# Side-chain replacements in a minibinder against biotin carboxyl carrier protein

The site on the biotin carboxyl carrier protein of acetyl-CoA carboxylase posed a mixed chemical problem. A binder had to cover nonpolar side chains, satisfy the backbone hydrogen bonds of a strand edge and accommodate the charges scattered around both. All structures were computed, and effects on binding were inferred from scoring their interfaces rather than measured.

Target sequence: MNYEDIKKLIDDMGNSKLTEISIDFPDGTKIGMKKEVKVVEKLQEKNIQHIEQKEVNEIVETETQEDNCKIVKSPMVGTFYLKPDPNSNPYVEIGKKVKKGDILCIIEAMKLMNEIECEFDGEIAEILVKDGEMVEYGKPLFKIK

Starting binder, 78 residues: GGPPPIVFAQKFPEDTSPVMRRIMEIYANYILEVEEPITVRVRNEKGVERTYKVGAQRAKDENGNPIIVPFAKRLPPQ

Predicted structure:
Amino acid sequence: MNYEDIKKLIDDMGNSKLTEISIDFPDGTKIGMKKEVKVVEKLQEKNIQHIEQKEVNEIVETETQEDNCKIVKSPMVGTFYLKPDPNSNPYVEIGKKVKKGDILCIIEAMKLMNEIECEFDGEIAEILVKDGEMVEYGKPLFKIK
Amino acid sequence: GGPPPIVFAQKFPEDTSPVMRRIMEIYANYILEVEEPITVRVRNEKGVERTYKVGAQRAKDENGNPIIVPFAKRLPPQ
């Protein structure tokens, strides 16, 4: 991590509503940053700290513009699982109605079980991969009608 | 050519998003060769803490071009 990266991170934290960040790197390096909050917080700046900054990061869902079947693609490389664990029911089955934000599956990567959310409202038309199958970024996983 | 472009495929809470994207960029650029995630803990002005495991993987886009895809898994509260 170089000086410019650290400077950018400090700037981003300073412009955020975060008061503390802690990062543990695999090589044992640890970085901690804290905004000082001890004294000044309320008395004098009552109206200021939370100016309605318009820096709203617009959360933009990626929309497919397809009219018939919509494809949910893997956002990462990993192993596909339909179930949260071996003893659970699958998140979804063919014919199940789903809404944007519903969990469809897990992609396991780097020992992490990453839940994949549906990007569309609709019904599961097909499941294009098998449980336990390795998938690449962009691999079609589901068809939603 | 230069390093593969970084593609962000994940959303974060508004108060966390710029910082998390920055951390993921740093990880992807300098630590990608390590196959272990980093641990990121953040705390906001309301005292809400979030802990993430952050990783990144080499991938290919639809045309077979190399890309880097960082990801983060939010851990449950302790």

All replacements were made in the binder. Each variant was compared with the reference, the best design up to that point, and its replacements were dropped unless it became the new reference.

## A9I + D61Q

A9I + D61Q ranked worse than the starting design. Loop residue A9 had rested on target P75, and isoleucine also reached target Y137. In strand 3, glutamine lost the marginal contact of D61 with that tyrosine. The binder shifted, suggesting that the added bulk may have been accommodated at a cost elsewhere.

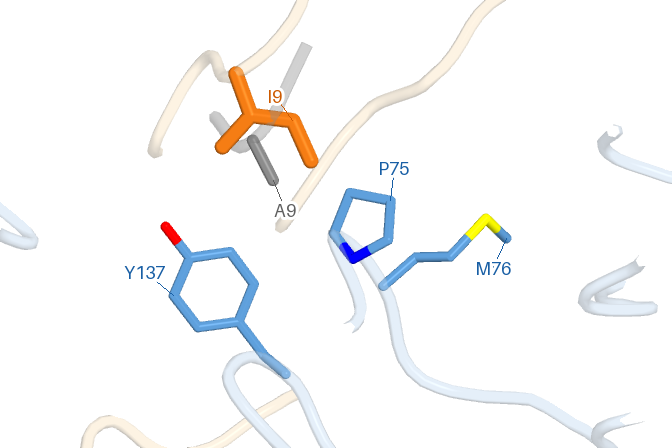
A9I beside target P75, M76 and Y137, with the old side chain gray, the new one orange and target residues blue. The close-ups each come from a single predicted structure, whose polar contacts are dashed; a bond that most other predictions lack is treated as absent in the text.

## R43S + K73L

R43S + K73L gave a poorer predicted binder. Serine kept the strand 2 backbone hydrogen bonds to target T19 and E20. In strand 4, binder K73 had packed against target M113 and hydrogen-bonded to its backbone, whereas leucine lay against target L112 instead. The lost bond was a plausible cause, although R43S also removed a positive charge near target E20.

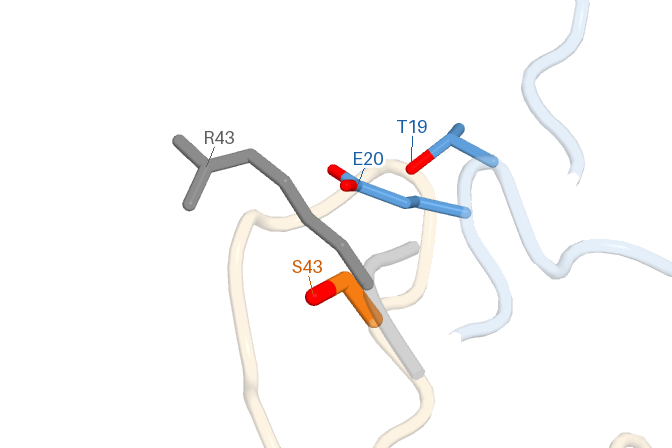
R43S with target T19 and E20.

## R41M + A59K

The modelled interaction became weaker with R41M + A59K. Methionine preserved the strand 2 backbone bond to target S22 and added packing against target E20 and S22. In strand 3, A59 had sat against target Y137, but lysine only grazed target E115, and the binder moved. A long, charged side chain may have fitted poorly beside the ring.

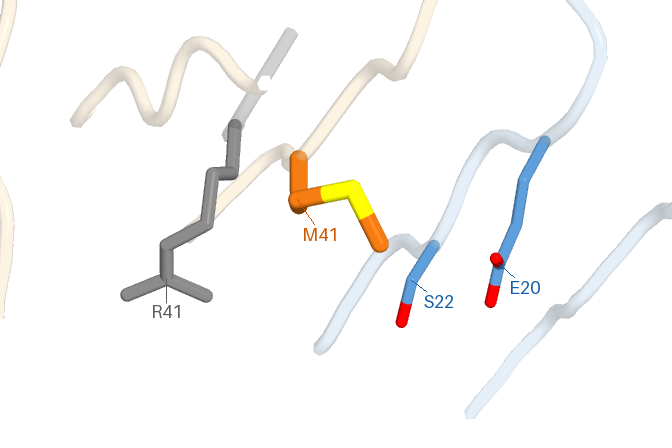
R41M with target E20 and S22.

## A28V + N44D

A28V + N44D left the ranking about the same. Position 28, in the binder's helix, made no persistent target contact with either side chain. In strand 2, aspartate retained the backbone hydrogen bond to target T19, as expected for a bond that needs no particular side chain.

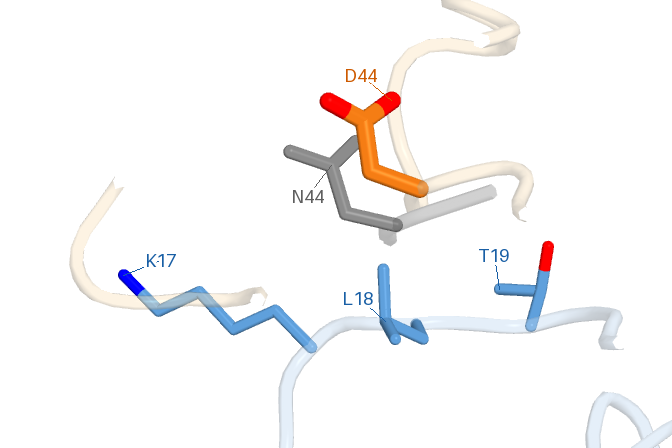
N44D with target K17, L18 and T19.

## E14R + D61V

E14R + D61V was far inferior by the score. Loop residue E14 had no lasting target contact, and D61 only brushed target Y137. The variant could not be placed on the target with confidence, so contacts offered no explanation. Removing both acidic side chains made the binder more positive, which might have disturbed its fold or docking.

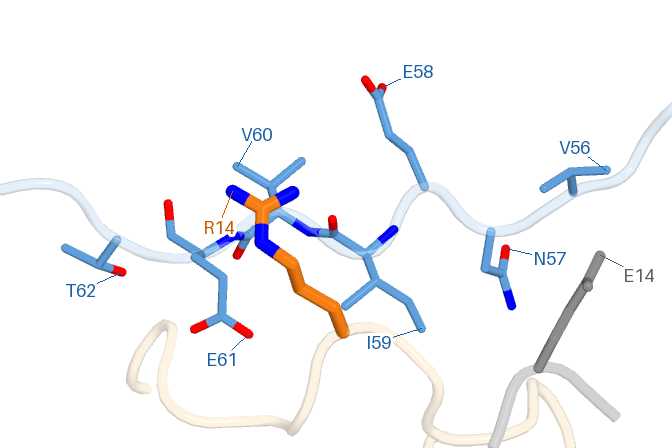
E14R, with the variant laid onto the earlier design's pose, near target V56 through T62.

## D15Q + I38K

The predicted effect of D15Q + I38K was strongly negative. Loop residue D15 had skimmed target S16, K17 and L18, contacts that glutamine did not maintain. In strand 2, I38 had packed against target F25 and P26, while lysine lay against target D24 and P26 in a shifted complex. Exchanging nonpolar cover of the phenylalanine for a charge was a likely liability.

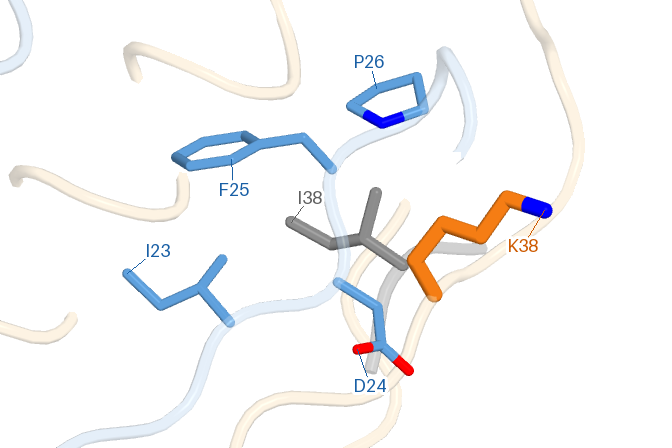
I38K with target I23, D24, F25 and P26.

## I26P + E62K

With I26P + E62K, the modelled interaction was essentially unchanged. Proline at helix position 26 kept contact with target D5 but lost target M1, while loop position 62 had no regular target partner before or after. Proline usually strains a helix, but binder Y27 now reached target M1 and F25, and binder Y30 also reached F25, perhaps in compensation.

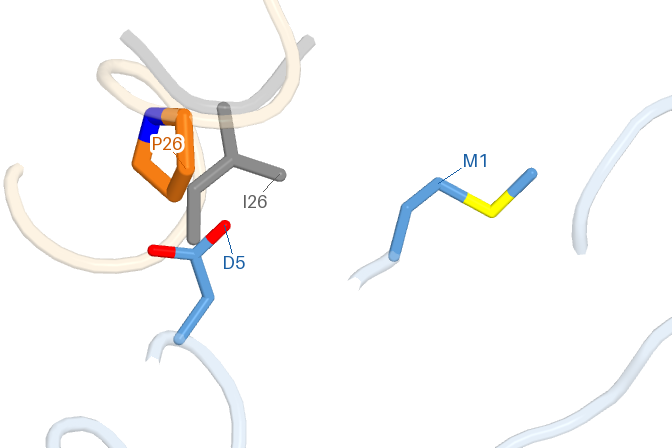
I26P with target M1 and D5.

## I31L + A59K

I31L + A59K ranked below the reference. Leucine at helix position 31 kept target F25 but lost target P26. K59 again gave up target Y137, this time just reaching target V77. The binder shifted, and its Q57 lost a hydrogen bond to the backbone of that valine. The recurrence cast suspicion on A59K, although it was never tested alone.

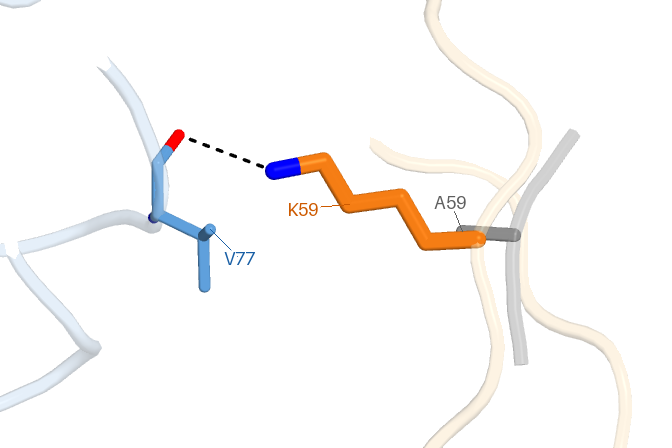
A59K near target V77, with the old binder laid onto the new pose.

## K11H + V42T

K11H + V42T had no appreciable predicted effect. Loop position 11 formed no stable target contact either way. In strand 2, threonine packed against target L18 and I21 as valine had. Their similar branched shapes probably allowed the hydroxyl to be tolerated.

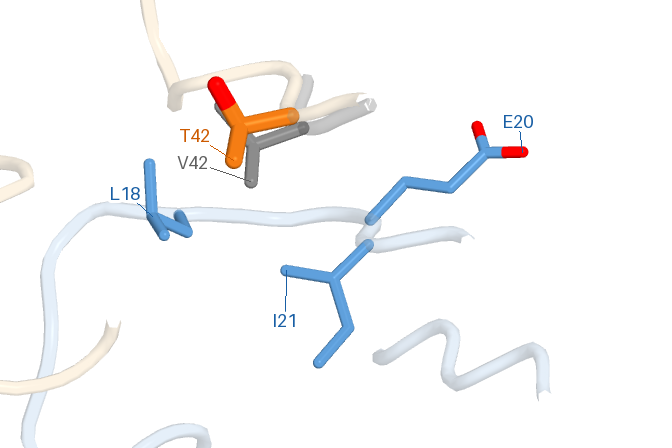
V42T with target L18, E20 and I21.

## A56N + Q57N

A56N + Q57N was inferior by the score. In strand 3, position 56 remained at the fringe of target M110. The shorter N57 preserved packing and hydrogen bonding with target V77 and added contact with target M76. Binder P37 lost target M110 and binder E45 lost target T19, but the local contacts did not account for the decline.

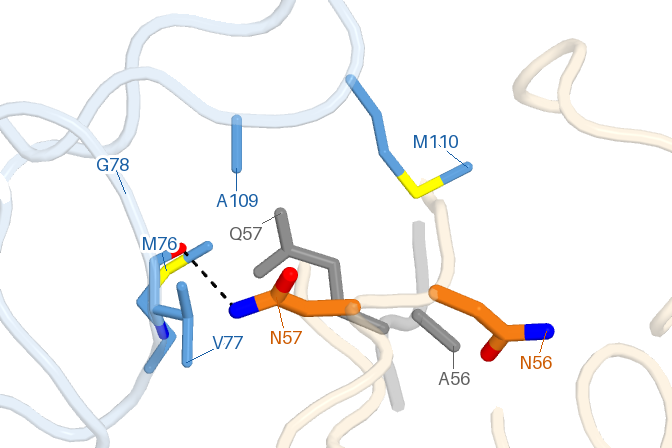
Q57N and A56N with target M76, V77, G78, A109 and M110.

## K11R + P37R

K11R + P37R weakened the modelled interaction. Position 11 again lacked a steady target partner. Loop residue P37 had packed against target M110 and L112, whereas arginine merely brushed target P26. The binder moved, and its K53, F71 and K73 lost packing against target L112, A109 and M113, respectively. The compact, nonpolar proline had probably helped seat it on this patch.

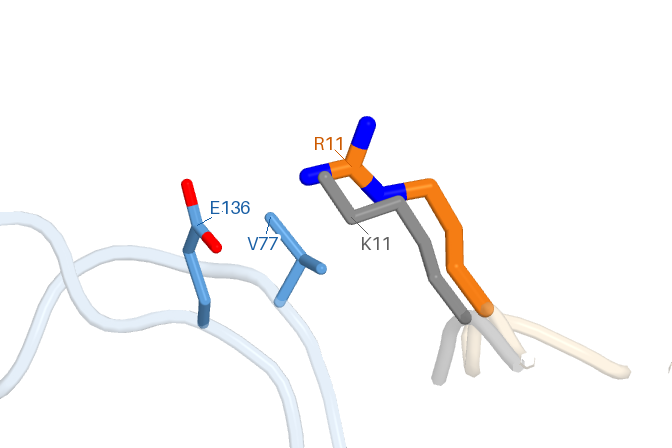
K11R near target V77 and E136, with the old binder laid onto the new pose.

## Q10M + T16A

Q10M + T16A ranked far better and became the reference. Loop position 10 had no consistent target contact with either residue, and helix position 16 still only grazed target L18. Farther along the helix, binder Y27 gained target F25, and binder Y30 left target N2 and D5 for F25 and P26, while binder I31 lost F25. Alanine favors helices more than threonine does and may have helped this one settle, but the direct contacts did not explain the gain, and neither replacement was isolated.

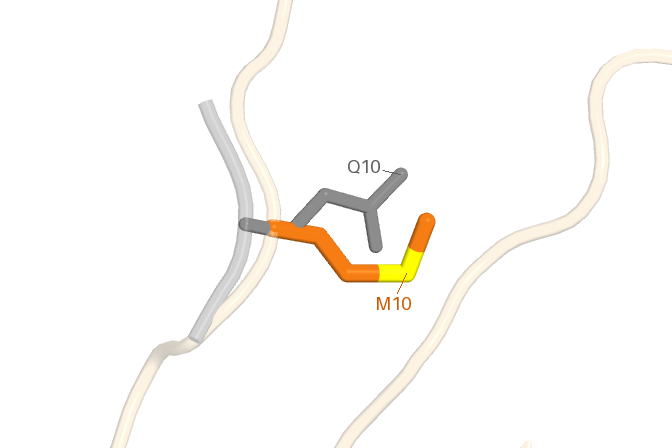
Q10M, with no target residue close enough to be drawn.

## E36M + E45V

E36M + E45V produced a much poorer predicted binder than the new reference. Both loop positions kept their contacts: 36 with target P26, and 45 with target K17 and T19, including a backbone bond to K17. Valine, however, could not offer that lysine an opposite charge. Binder Y27, Y30 and I31 also lost target F25, P26 and M110, respectively, so the damage may have been partly indirect.

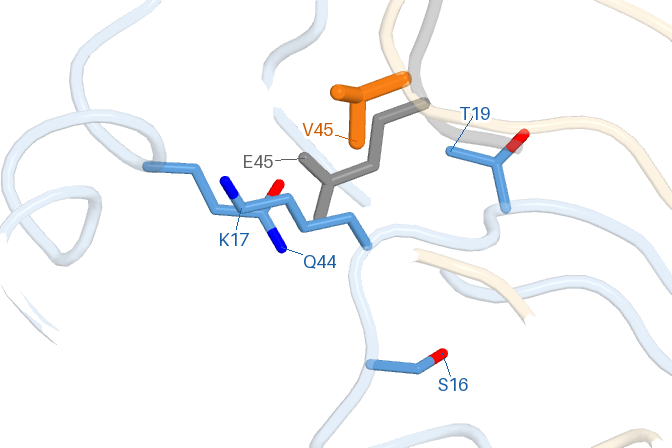
E45V with target S16, K17, T19 and Q44.

## T39K + K73H

For T39K + K73H, the predicted effect was negative. Lysine retained the strand 2 backbone bond to target D24. H73 still hydrogen-bonded to target M113 but no longer packed against target L112, and the same helix contacts disappeared as in the preceding variant. Like leucine, histidine is shorter than lysine and largely uncharged, so reach or charge may have mattered at binder position 73.

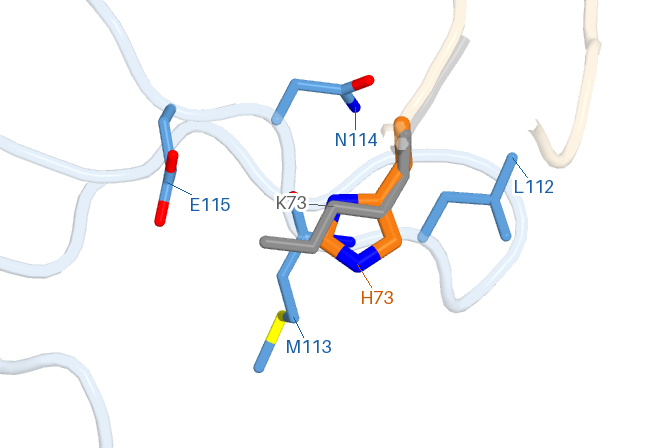
K73H with target L112, M113, N114 and E115.

## A9I + A56S

A9I + A56S ranked far worse. This time I9 lost target P75 altogether, and S56 lost the slight contact with target M110. The binder shifted, and its helix again gave up contacts with target F25, P26 and M110. Both positions had now been enlarged in separate, poorer variants, consistent with a preference for alanine.

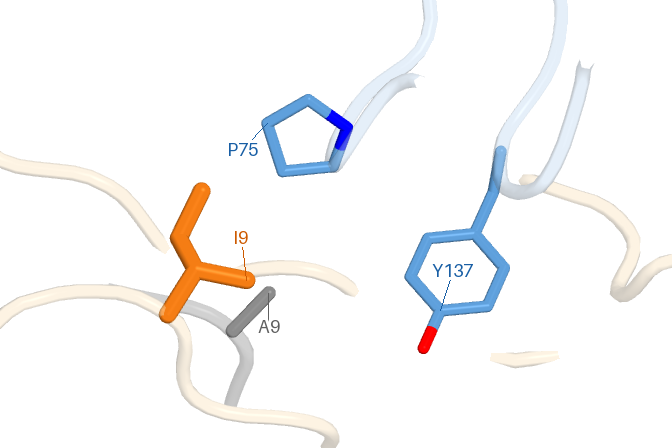
A9I with target P75 and Y137.

## Y27F + P70T

Y27F + P70T was a better predicted binder and replaced the reference. In the helix, Y27 had packed against target M1 and F25, and phenylalanine kept both while adding target I23. Removing the hydroxyl may have let the ring sit deeper among these nonpolar residues. Position 70, in strand 4, had no sustained target contact, but an indirect contribution remained possible. Binder E62 also gained a salt bridge with target K73.

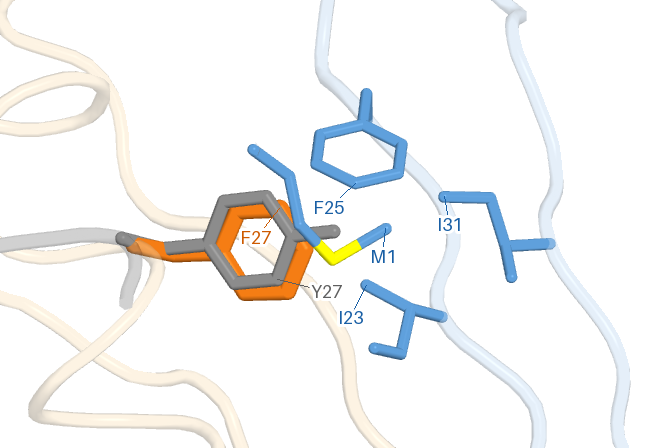
Y27F with target M1, I23, F25 and I31.

## The final design and the preferences of the site

The best design carried Q10M + T16A + Y27F + P70T. It ranked far better than the start, and its interface was predicted with confidence.

Final sequence: GGPPPIVFAMKFPEDASPVMRRIMEIFANYILEVEEPITVRVRNEKGVERTYKVGAQRAKDENGNPIIVTFAKRLPPQ

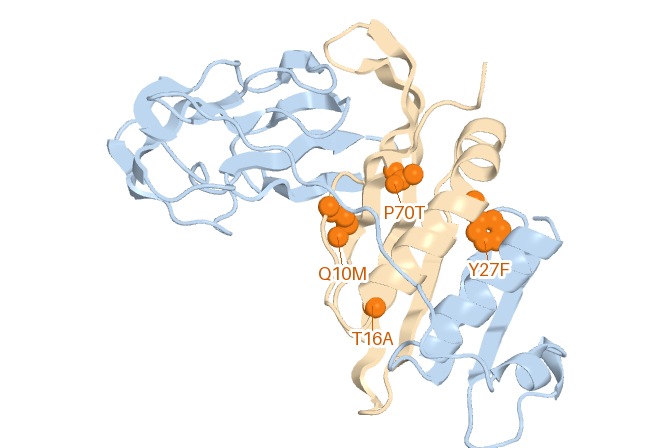
The final complex, with the target pale blue, the binder pale orange and side chains that differ from the start as orange spheres.

The predictions favored nonpolar cover of target L9, L18, I21, I23 and F25, supplied by binder V19, I23, F27, I38, V40 and V42, with an aromatic Y30 over target F25 and P26. Binder positions 39, 41 and 43 to 45 bonded along the target edge from K17 to D24 through the backbone, and these bonds survived every side chain tried there. On the other patch, binder V7, I67, V69 and F71 provided nonpolar packing around target M76, M110, L112 and Y137, while the Q57 amide bonded to target V77. At the margins, binder R22, R43, E45, E62 and K73 met the opposite charges of target D12, E20, K17, K73 and E115, respectively.

Because replacements came in pairs, the cautions remained inferences. The predictions favored keeping alanine at binder positions 9, 56 and 59, proline at 37, aspartate at 61 and lysine at 73. They argued against stripping acidic residues from the binder's loops, and against long, positive side chains at 37, 38 or 59, where the starting residues met nonpolar target surface.